# Side-chain substitutions at a nanobody interface with a YCII-related protein

The target is a YCII-related domain-containing protein from Actinomycetes: MRCTLLLYYPEPAPGELTEEQLAEGMRAFDAYATSLEEAGVLRGLEVLHDTHATTSVSGSPGDLRIQEGPFADGEERLGGIVTVEVADLDEAVAWAGRAPAVEWGRIEIRPVATRFVDSQWLGDAPGG

The starting binder is a nanobody (VHH): EVQLVESGGGLVQPGGSLRLSCTASGMISSNDIMGWYRQAPGNQRELAATIINESLTRYADSVKGRFTISRDKNTVYLQMNSLKPEDTAVYYCHLSVPMFLGRSLHYWGQGTQVTVSS

Computed backbone of the complex, before any changes:
């Protein structure tokens, strides 16, 4: 079972966190990433820039709207993506519960329906 | 440890131009955020401009079209044109080093005074 964990958290203001808090958090996240890799379940992990660097695109063909910043409004912002291959949802929940981000925000577990790899769609789409 | 060395501030008349520069000492990534904040007396420090990867730029609405940020590796520049009295502030060079999940290390220069006055 392949799942994407979407990590949502509030974005701290510059200087809101001390260097010690950042170092502790980085060690915790590094340990988490390492544990996923050692268990053989890690398939991808990307940490995103905060929403200051986001560009949003919407509109229709021939009339695009391009905006600086995110389109979703909320205090918790998507900041990371962790893709895992696990046996079942219980295992996915267990891994999500170990993530440091659970303490600051929320994790959304999204089962992967299909992937585009080497010019092909892989896996079965969920039944209707 | 990263240190930021700024130059280019000064006194200028309205409509004039100044160019600020700032060099980061030490190892930084092109993916780190460099930029400029400013603080007028009695106000909070506010963002003026940022740049990532020498190309992804962001500007405060109050400076769009008048200020241009650029970057060459460890050095960031702020070209300030059509200066107005409301641009008077201490300008701080800023480096943000992303660590994880929107959490970053922040480094600040000592600030350079820009004064726009007739």
């Amino acid at each position: 079972m392949r799942c994407t964990l979407l990590l949502y958290y509030p974005e701290p203001a510059p200087g809101e966190l001390t260097e010690e808090q950042l170092a502790e958090g980085m060690r915790a996240f590094d340990a988490y990433a390492t544990s996923l890799e050692e268990a053989g379940v890690l398939r991808g992990l990307e940490v995103l820039h905060d929403t200051h660097a986001t560009t949003s695109v919407s509109g229709s063909p021939g009339d695009l709207r391009i905006q600086e910043g995110p389109f979703a409004d909320g205090e918790e912002r998507l900041g990371g993506i962790v893709t895992v291959e696990v046996a079942d949802l219980d295992e996915a929940v267990a891994w999500a519960g170990r993530a440091p981000a659970v303490e600051w925000g929320r994790i959304e577990i999204r089962p992967v329906a299909t992937r585009f790899v080497d010019s092909q769609w892989l896996g079965d789409a969920p039944g209707g | 440890e990263v240190q930021l060395v700024e130059s280019g501030g000064g006194l200028v008349q309205p409509g004039g131009s100044l160019r600020l520069s700032c060099t980061a000492s030490g190892m930084i990534s092109s993916n780190d955020i460099m930029g400029w904040y400013r603080q007028a007396p009695g106000n909070q420090r506010e963002l003026a401009a940022t740049i990532i990867n020498e190309s992804l730029t962001r500007y405060a609405d109050s400076v769009k079209g008048r200020f241009t940020i650029s970057r060459d590796k460890n050095t960031v520049y702020l070209q300030m044109n059509s200066l107005k009295p409301e641009d008077t502030a201490v300008y701080y060079c800023h480096l943000s080093v992303p660590m994880f999940l929107g959490r970053s290390l922040h480094y600040w220069g000592q600030g350079t005074q820009v004064t726009v006055s007739s």

The site spans two regions. Binder CDR3 lies against a largely nonpolar surface formed by target Y9, L17, M26, F29 and W104, while CDR1 and CDR2 meet a more polar stretch around target H49, H52 and E68. Numbering is sequential along each chain and follows no antibody scheme.

All complexes are modelled, and the binding outcomes drawn from them are predictions rather than measurements. Each mutant is built from, and compared with, the best design so far, called the reference.

## 1. G102S+S104V

G102S+S104V is predicted to bind far worse than the starting design. The original G102 backbone hydrogen-bonds to target Y9, and S104 grazes target L22. The mutant cannot be placed reliably, so its contacts offer no explanation.

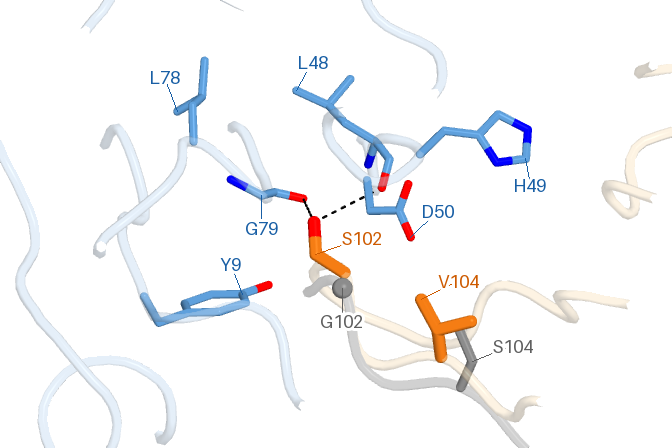
G102S+S104V near target Y9, H49 and D50, with old side chains gray, new ones orange and target residues blue. Throughout, dashed lines are the polar contacts of just the one model drawn; a bond that most other predictions lack is treated as absent in the text.

## 2. I33Y+F100M

Predicted binding is also far worse for I33Y+F100M. In the reference, I33 rests against target H49, and F100 against target G25, M26, F29 and W104. Crowding by tyrosine or loss of the phenyl ring could be responsible, but no dependable complex emerges.

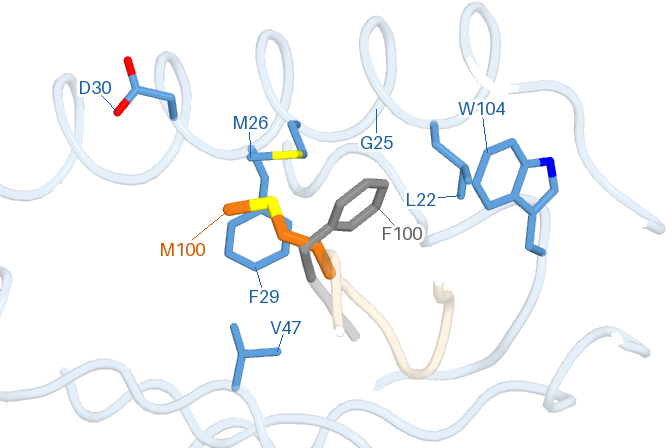
F100M beside target G25, M26, F29 and W104.

## 3. N31I+R103Y

N31I+R103Y is predicted to bind much worse, and its placement is uncertain. Isoleucine cannot reproduce the side-chain hydrogen bond from N31 to target H49. Tyrosine may also fit less readily than flexible arginine among target P12, L17 and W104.

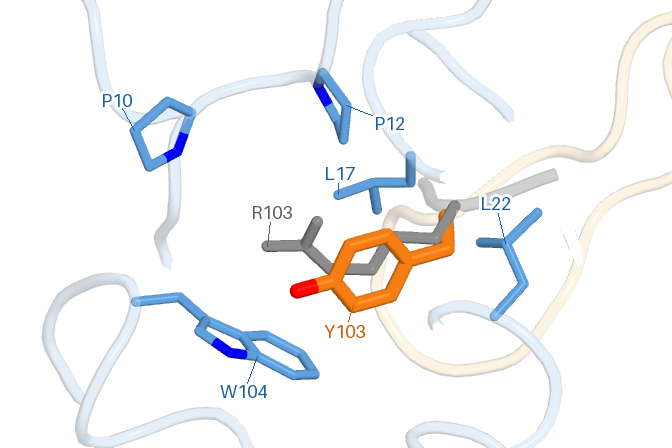
R103Y among target P12, L17 and W104.

## 4. I33L+L56A+L101F+G102L

With I33L+L56A+L101F+G102L, predicted binding is again far worse. The substitutions alter residues touching target H49 and A53, along with both residues whose backbones bond to target Y9. The enlarged CDR3 tip may fit poorly, although no reliable model confirms this.

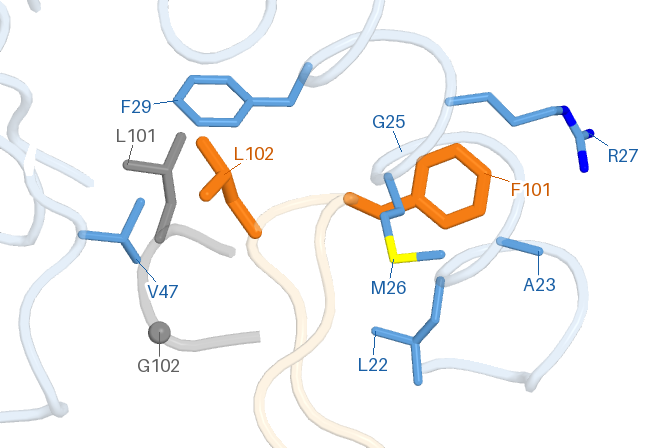
L101F+G102L overlaid on the reference pose, near target L22, M26 and F29.

## 5. I52M+F100N

I52M+F100N is predicted to bind worse and has no well-defined placement. Reference I52 contacts target H49, while F100 lies against target M26 and F29. A small polar amide is probably a poor partner for those nonpolar side chains, though its effect is not isolated.

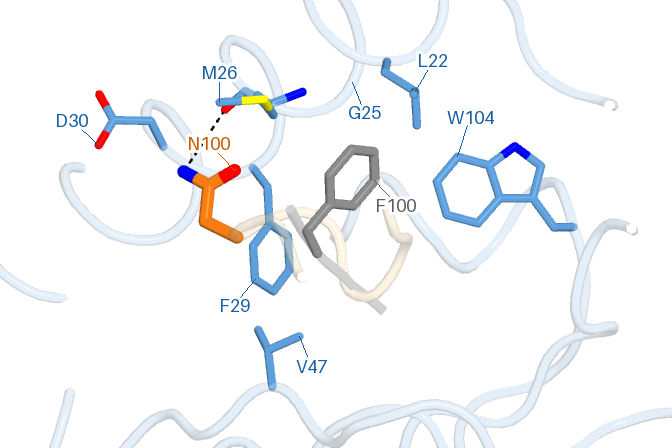
F100N beside target M26, F29 and W104.

## 6. L101P+R103M

L101P+R103M is predicted to bind better and becomes the reference. Proline keeps target L7, Y9 and F29 and exchanges target A101 and W104 for V47 and G80, giving up the backbone hydrogen bond at this position. Methionine retains target L17 and W104 and trades P12 for L22 and G25. Its uncharged chain plausibly suits these nonpolar neighbours, but either substitution could supply the gain.

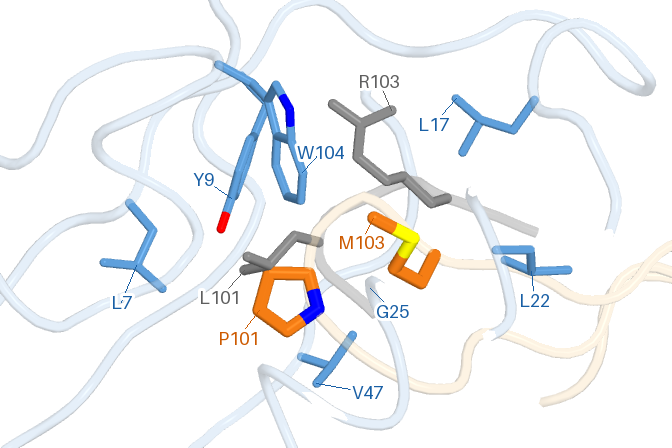
L101P+R103M with target Y9, L17, L22, V47 and W104.

## 7. N31R+I52F+T57V+P101E

Against the new reference, N31R+I52F+T57V+P101E is predicted to bind far worse. Binder R31 loses the backbone bond to target H49, F52 shifts from that histidine to target H52 and A53, and V57 has no persistent partner. Binder E101 keeps target Y9 and F29 but loses L7, V47 and G80. Placing a carboxylate in such nonpolar surroundings is probably costly.

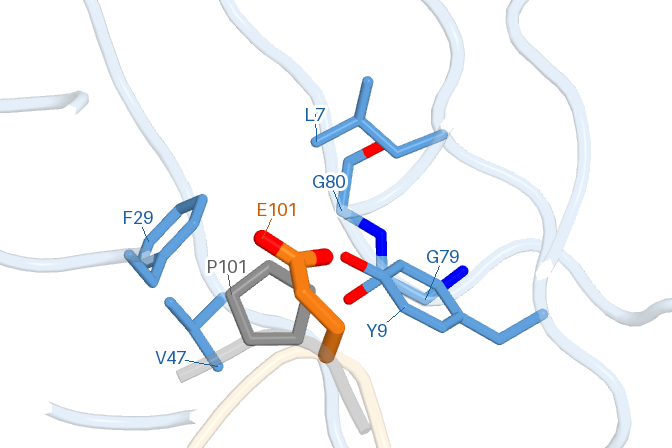
P101E among target L7, Y9, F29 and V47.

## 8. G102K+S104N

G102K+S104N is predicted to bind better, and both substitutions are carried forward. Reference G102 only brushes target P12 and L17, whereas lysine restores the backbone bond to target Y9 and lies against Y9, P12 and W104. Its methylene chain may provide useful packing against these rings. Binder N104 makes only faint contact with target L22 and D50, though its contribution cannot be separated. Elsewhere, binder P101 gains target W104 and loses L7.

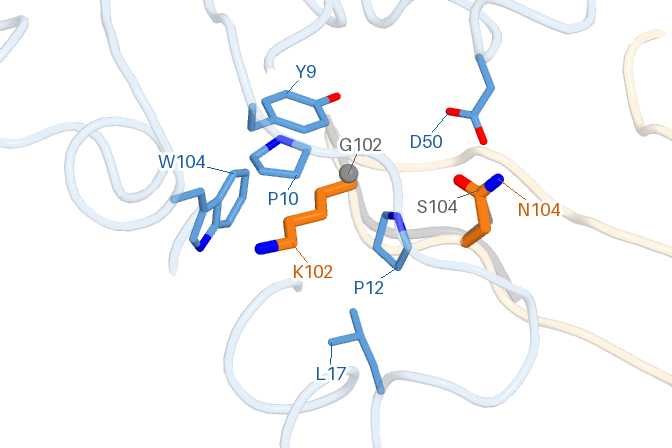
G102K+S104N with target Y9, P12, D50 and W104.

## 9. L56K+F100D

For L56K+F100D, the prediction is far worse binding, without a trustworthy complex. Reference L56 covers target A53, and F100 meets target M26, F29 and D30. Both become charged, and aspartate may additionally be repelled by target D30.

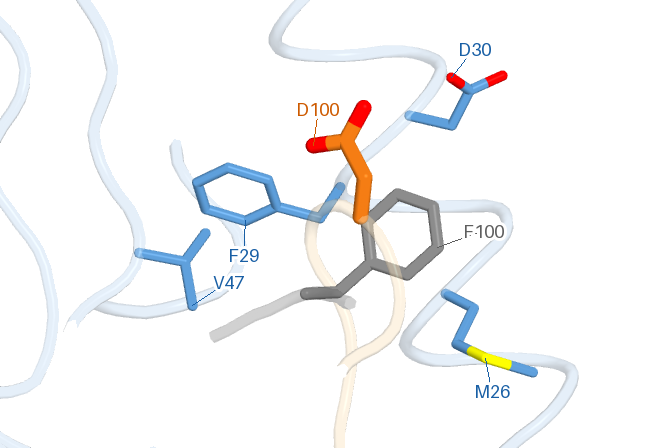
F100D overlaid on the reference pose, beside target M26, F29 and D30.

## 10. L56V+M99I

L56V+M99I is predicted to bind about as well as the reference, which is retained. The shorter valine loosens contact with target A53, and isoleucine, like methionine, only skims target V47. Binder N31 loses a hydrogen bond to target H49, and binder Y37 leaves target P14, with no evident net cost.

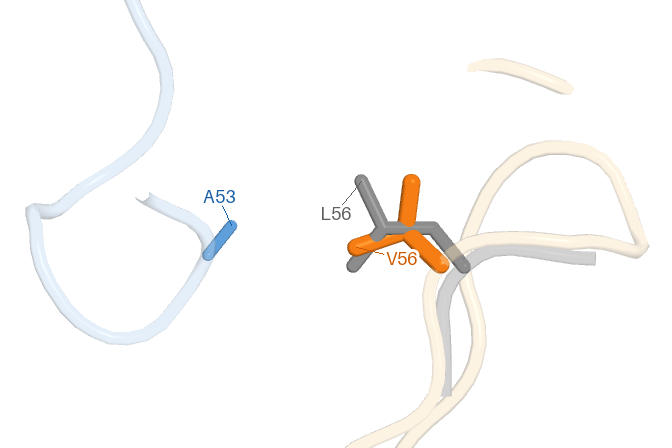
L56V next to target A53.

## 11. L56R+T57I

L56R+T57I is predicted to bind much worse and cannot be positioned with confidence. Reference L56 rests on target A53, while T57 scarcely reaches target E68. Arginine may suit the alanine methyl group poorly, as may lysine in mutant 9, but neither is tested alone.

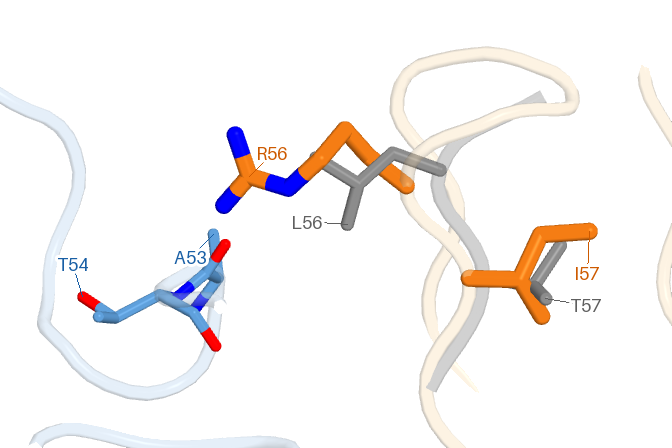
L56R+T57I overlaid on the reference pose, near target A53 and T54.

## 12. L56F+K102G

Predicted binding is far worse with L56F+K102G. Phenylalanine still contacts target A53. Glycine keeps the backbone bond to target Y9 but loses lysine's packing against target Y9, P12 and W104, and binder P101 also leaves that tryptophan. This suggests that the lysine side chain matters, without excluding a penalty from L56F.

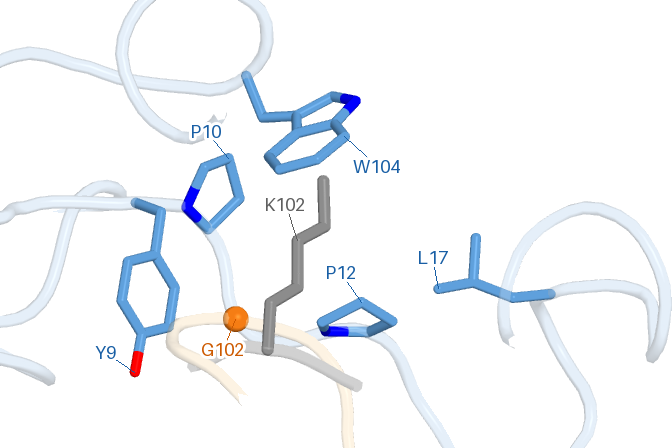
K102G beside target Y9, P12 and W104.

## 13. R58S+P98D+K102R+M103F

R58S+P98D+K102R+M103F is predicted to bind far worse. Binder R58 hydrogen-bonds to target T55 and the backbone of target H52, A53 and T54, whereas serine keeps only the H52 bond. Binder D98 gains a bond to target H49 but approaches the like charge of target D50. Since binder R102 and F103 preserve most earlier contacts, the first two substitutions are the likelier causes.

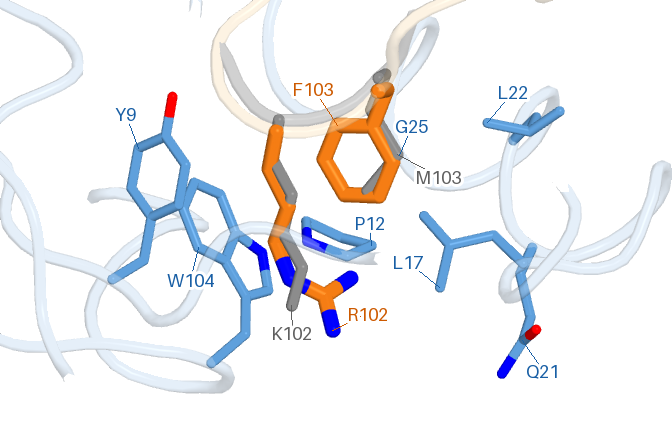
K102R+M103F with target Y9, P12, L17, L22 and W104.

## 14. D32N+I52L+P98L+M99I

D32N+I52L+P98L+M99I is predicted to bind better and replaces the reference. Where P98 hardly reaches target V47 and H49, leucine settles against both. Binder L52 maintains contact with target H49, I99 stays peripheral, and N32, like D32, has no steady partner. Fuller packing at position 98 is the most visible explanation, although the substitutions are assessed together.

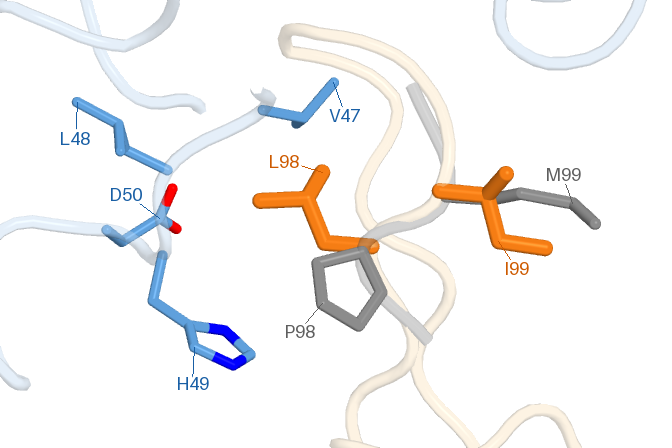
P98L+M99I near target V47, H49 and D50.

## 15. I33T+P101W

I33T+P101W is predicted to bind far worse, with no dependable placement. Threonine offers target H49 less nonpolar surface than isoleucine does. Tryptophan is probably too large for the space proline occupies among target Y9, F29, V47 and W104.

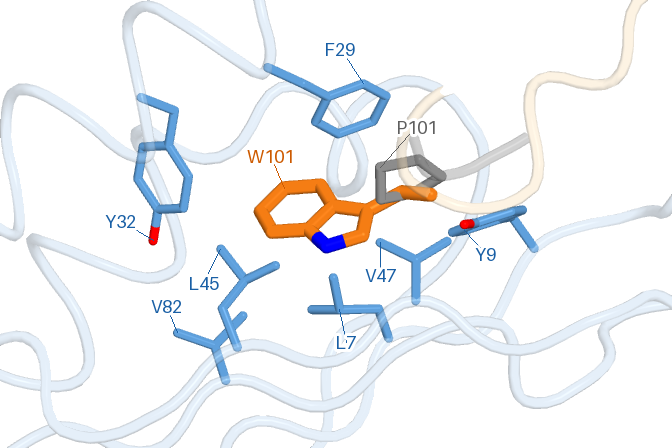
P101W among target L7, Y9, F29 and V47.

## 16. L56I+L98I+F100L+K102Y

Worse binding is predicted for L56I+L98I+F100L+K102Y. Binder I56 keeps target A53, I98 trades target V47 for D50, and L100 trades target D30 for F29. Binder Y102 preserves lysine's contacts and adds target L17. Target H49 loses binder I33 and the N31 backbone bond, but gains another bond from N31. These mixed changes identify no single cause.

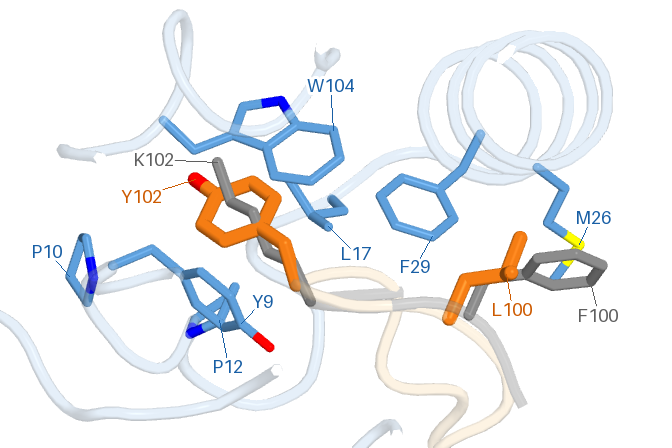
F100L+K102Y with target Y9, P12, M26, F29 and W104.

## 17. R58N+K102G

R58N+K102G is predicted to bind far worse. Asparagine still touches target H52 but loses arginine's hydrogen bonds to target H52, T54 and T55 and its contact with E68. Glycine again keeps only the backbone bond to target Y9. Losses in both regions of the site probably contribute.

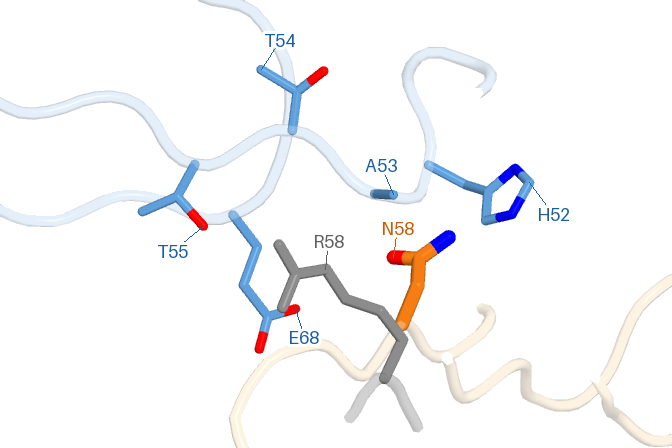
R58N beside target H52, T54, T55 and E68.

## The resulting design and the preferences of the target

The best design is mutant 14, which accumulates L101P+R103M, G102K+S104N and D32N+I52L+P98L+M99I. It is predicted to bind far better than the starting nanobody, and its interface is modelled with confidence.

Its sequence is: EVQLVESGGGLVQPGGSLRLSCTASGMISSNNIMGWYRQAPGNQRELAATILNESLTRYADSVKGRFTISRDKNTVYLQMNSLKPEDTAVYYCHLSVLIFPKMNLHYWGQGTQVTVSS

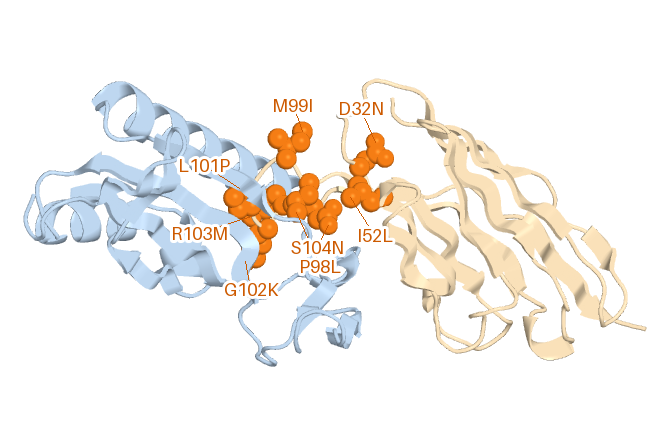
The final complex, with the target pale blue, the binder pale orange and side chains that differ from the start as orange spheres.

Because every mutant combines substitutions, preferences at individual positions remain inferences. In CDR3, the predictions favor leucine at 98 against target V47 and H49, phenylalanine at 100 against target M26, and compact proline at 101 among target Y9, F29 and W104. They also favor lysine at 102, combining side-chain packing with a backbone bond to target Y9, and flexible, nonpolar methionine at 103 against target L17 and L22. Binder N104 adds a hydrogen bond to target D50 in the final model.

In the polar region, the predictions favor arginine at 58, whose reach supports hydrogen bonds to target H52, T54 and T55. Aliphatic residues at binder positions 33, 52 and 56 cover target H49 and A53. Binder T50 bonds to target H52 and binder K64 forms a salt bridge with target E68, although neither is varied.

The changes to avoid, on these predictions, are shortening binder R58, returning K102 to glycine, and introducing small polar residues at 100, bulky aromatics at 101, positive charge at 56, or negative charge at 98, 100 or 101.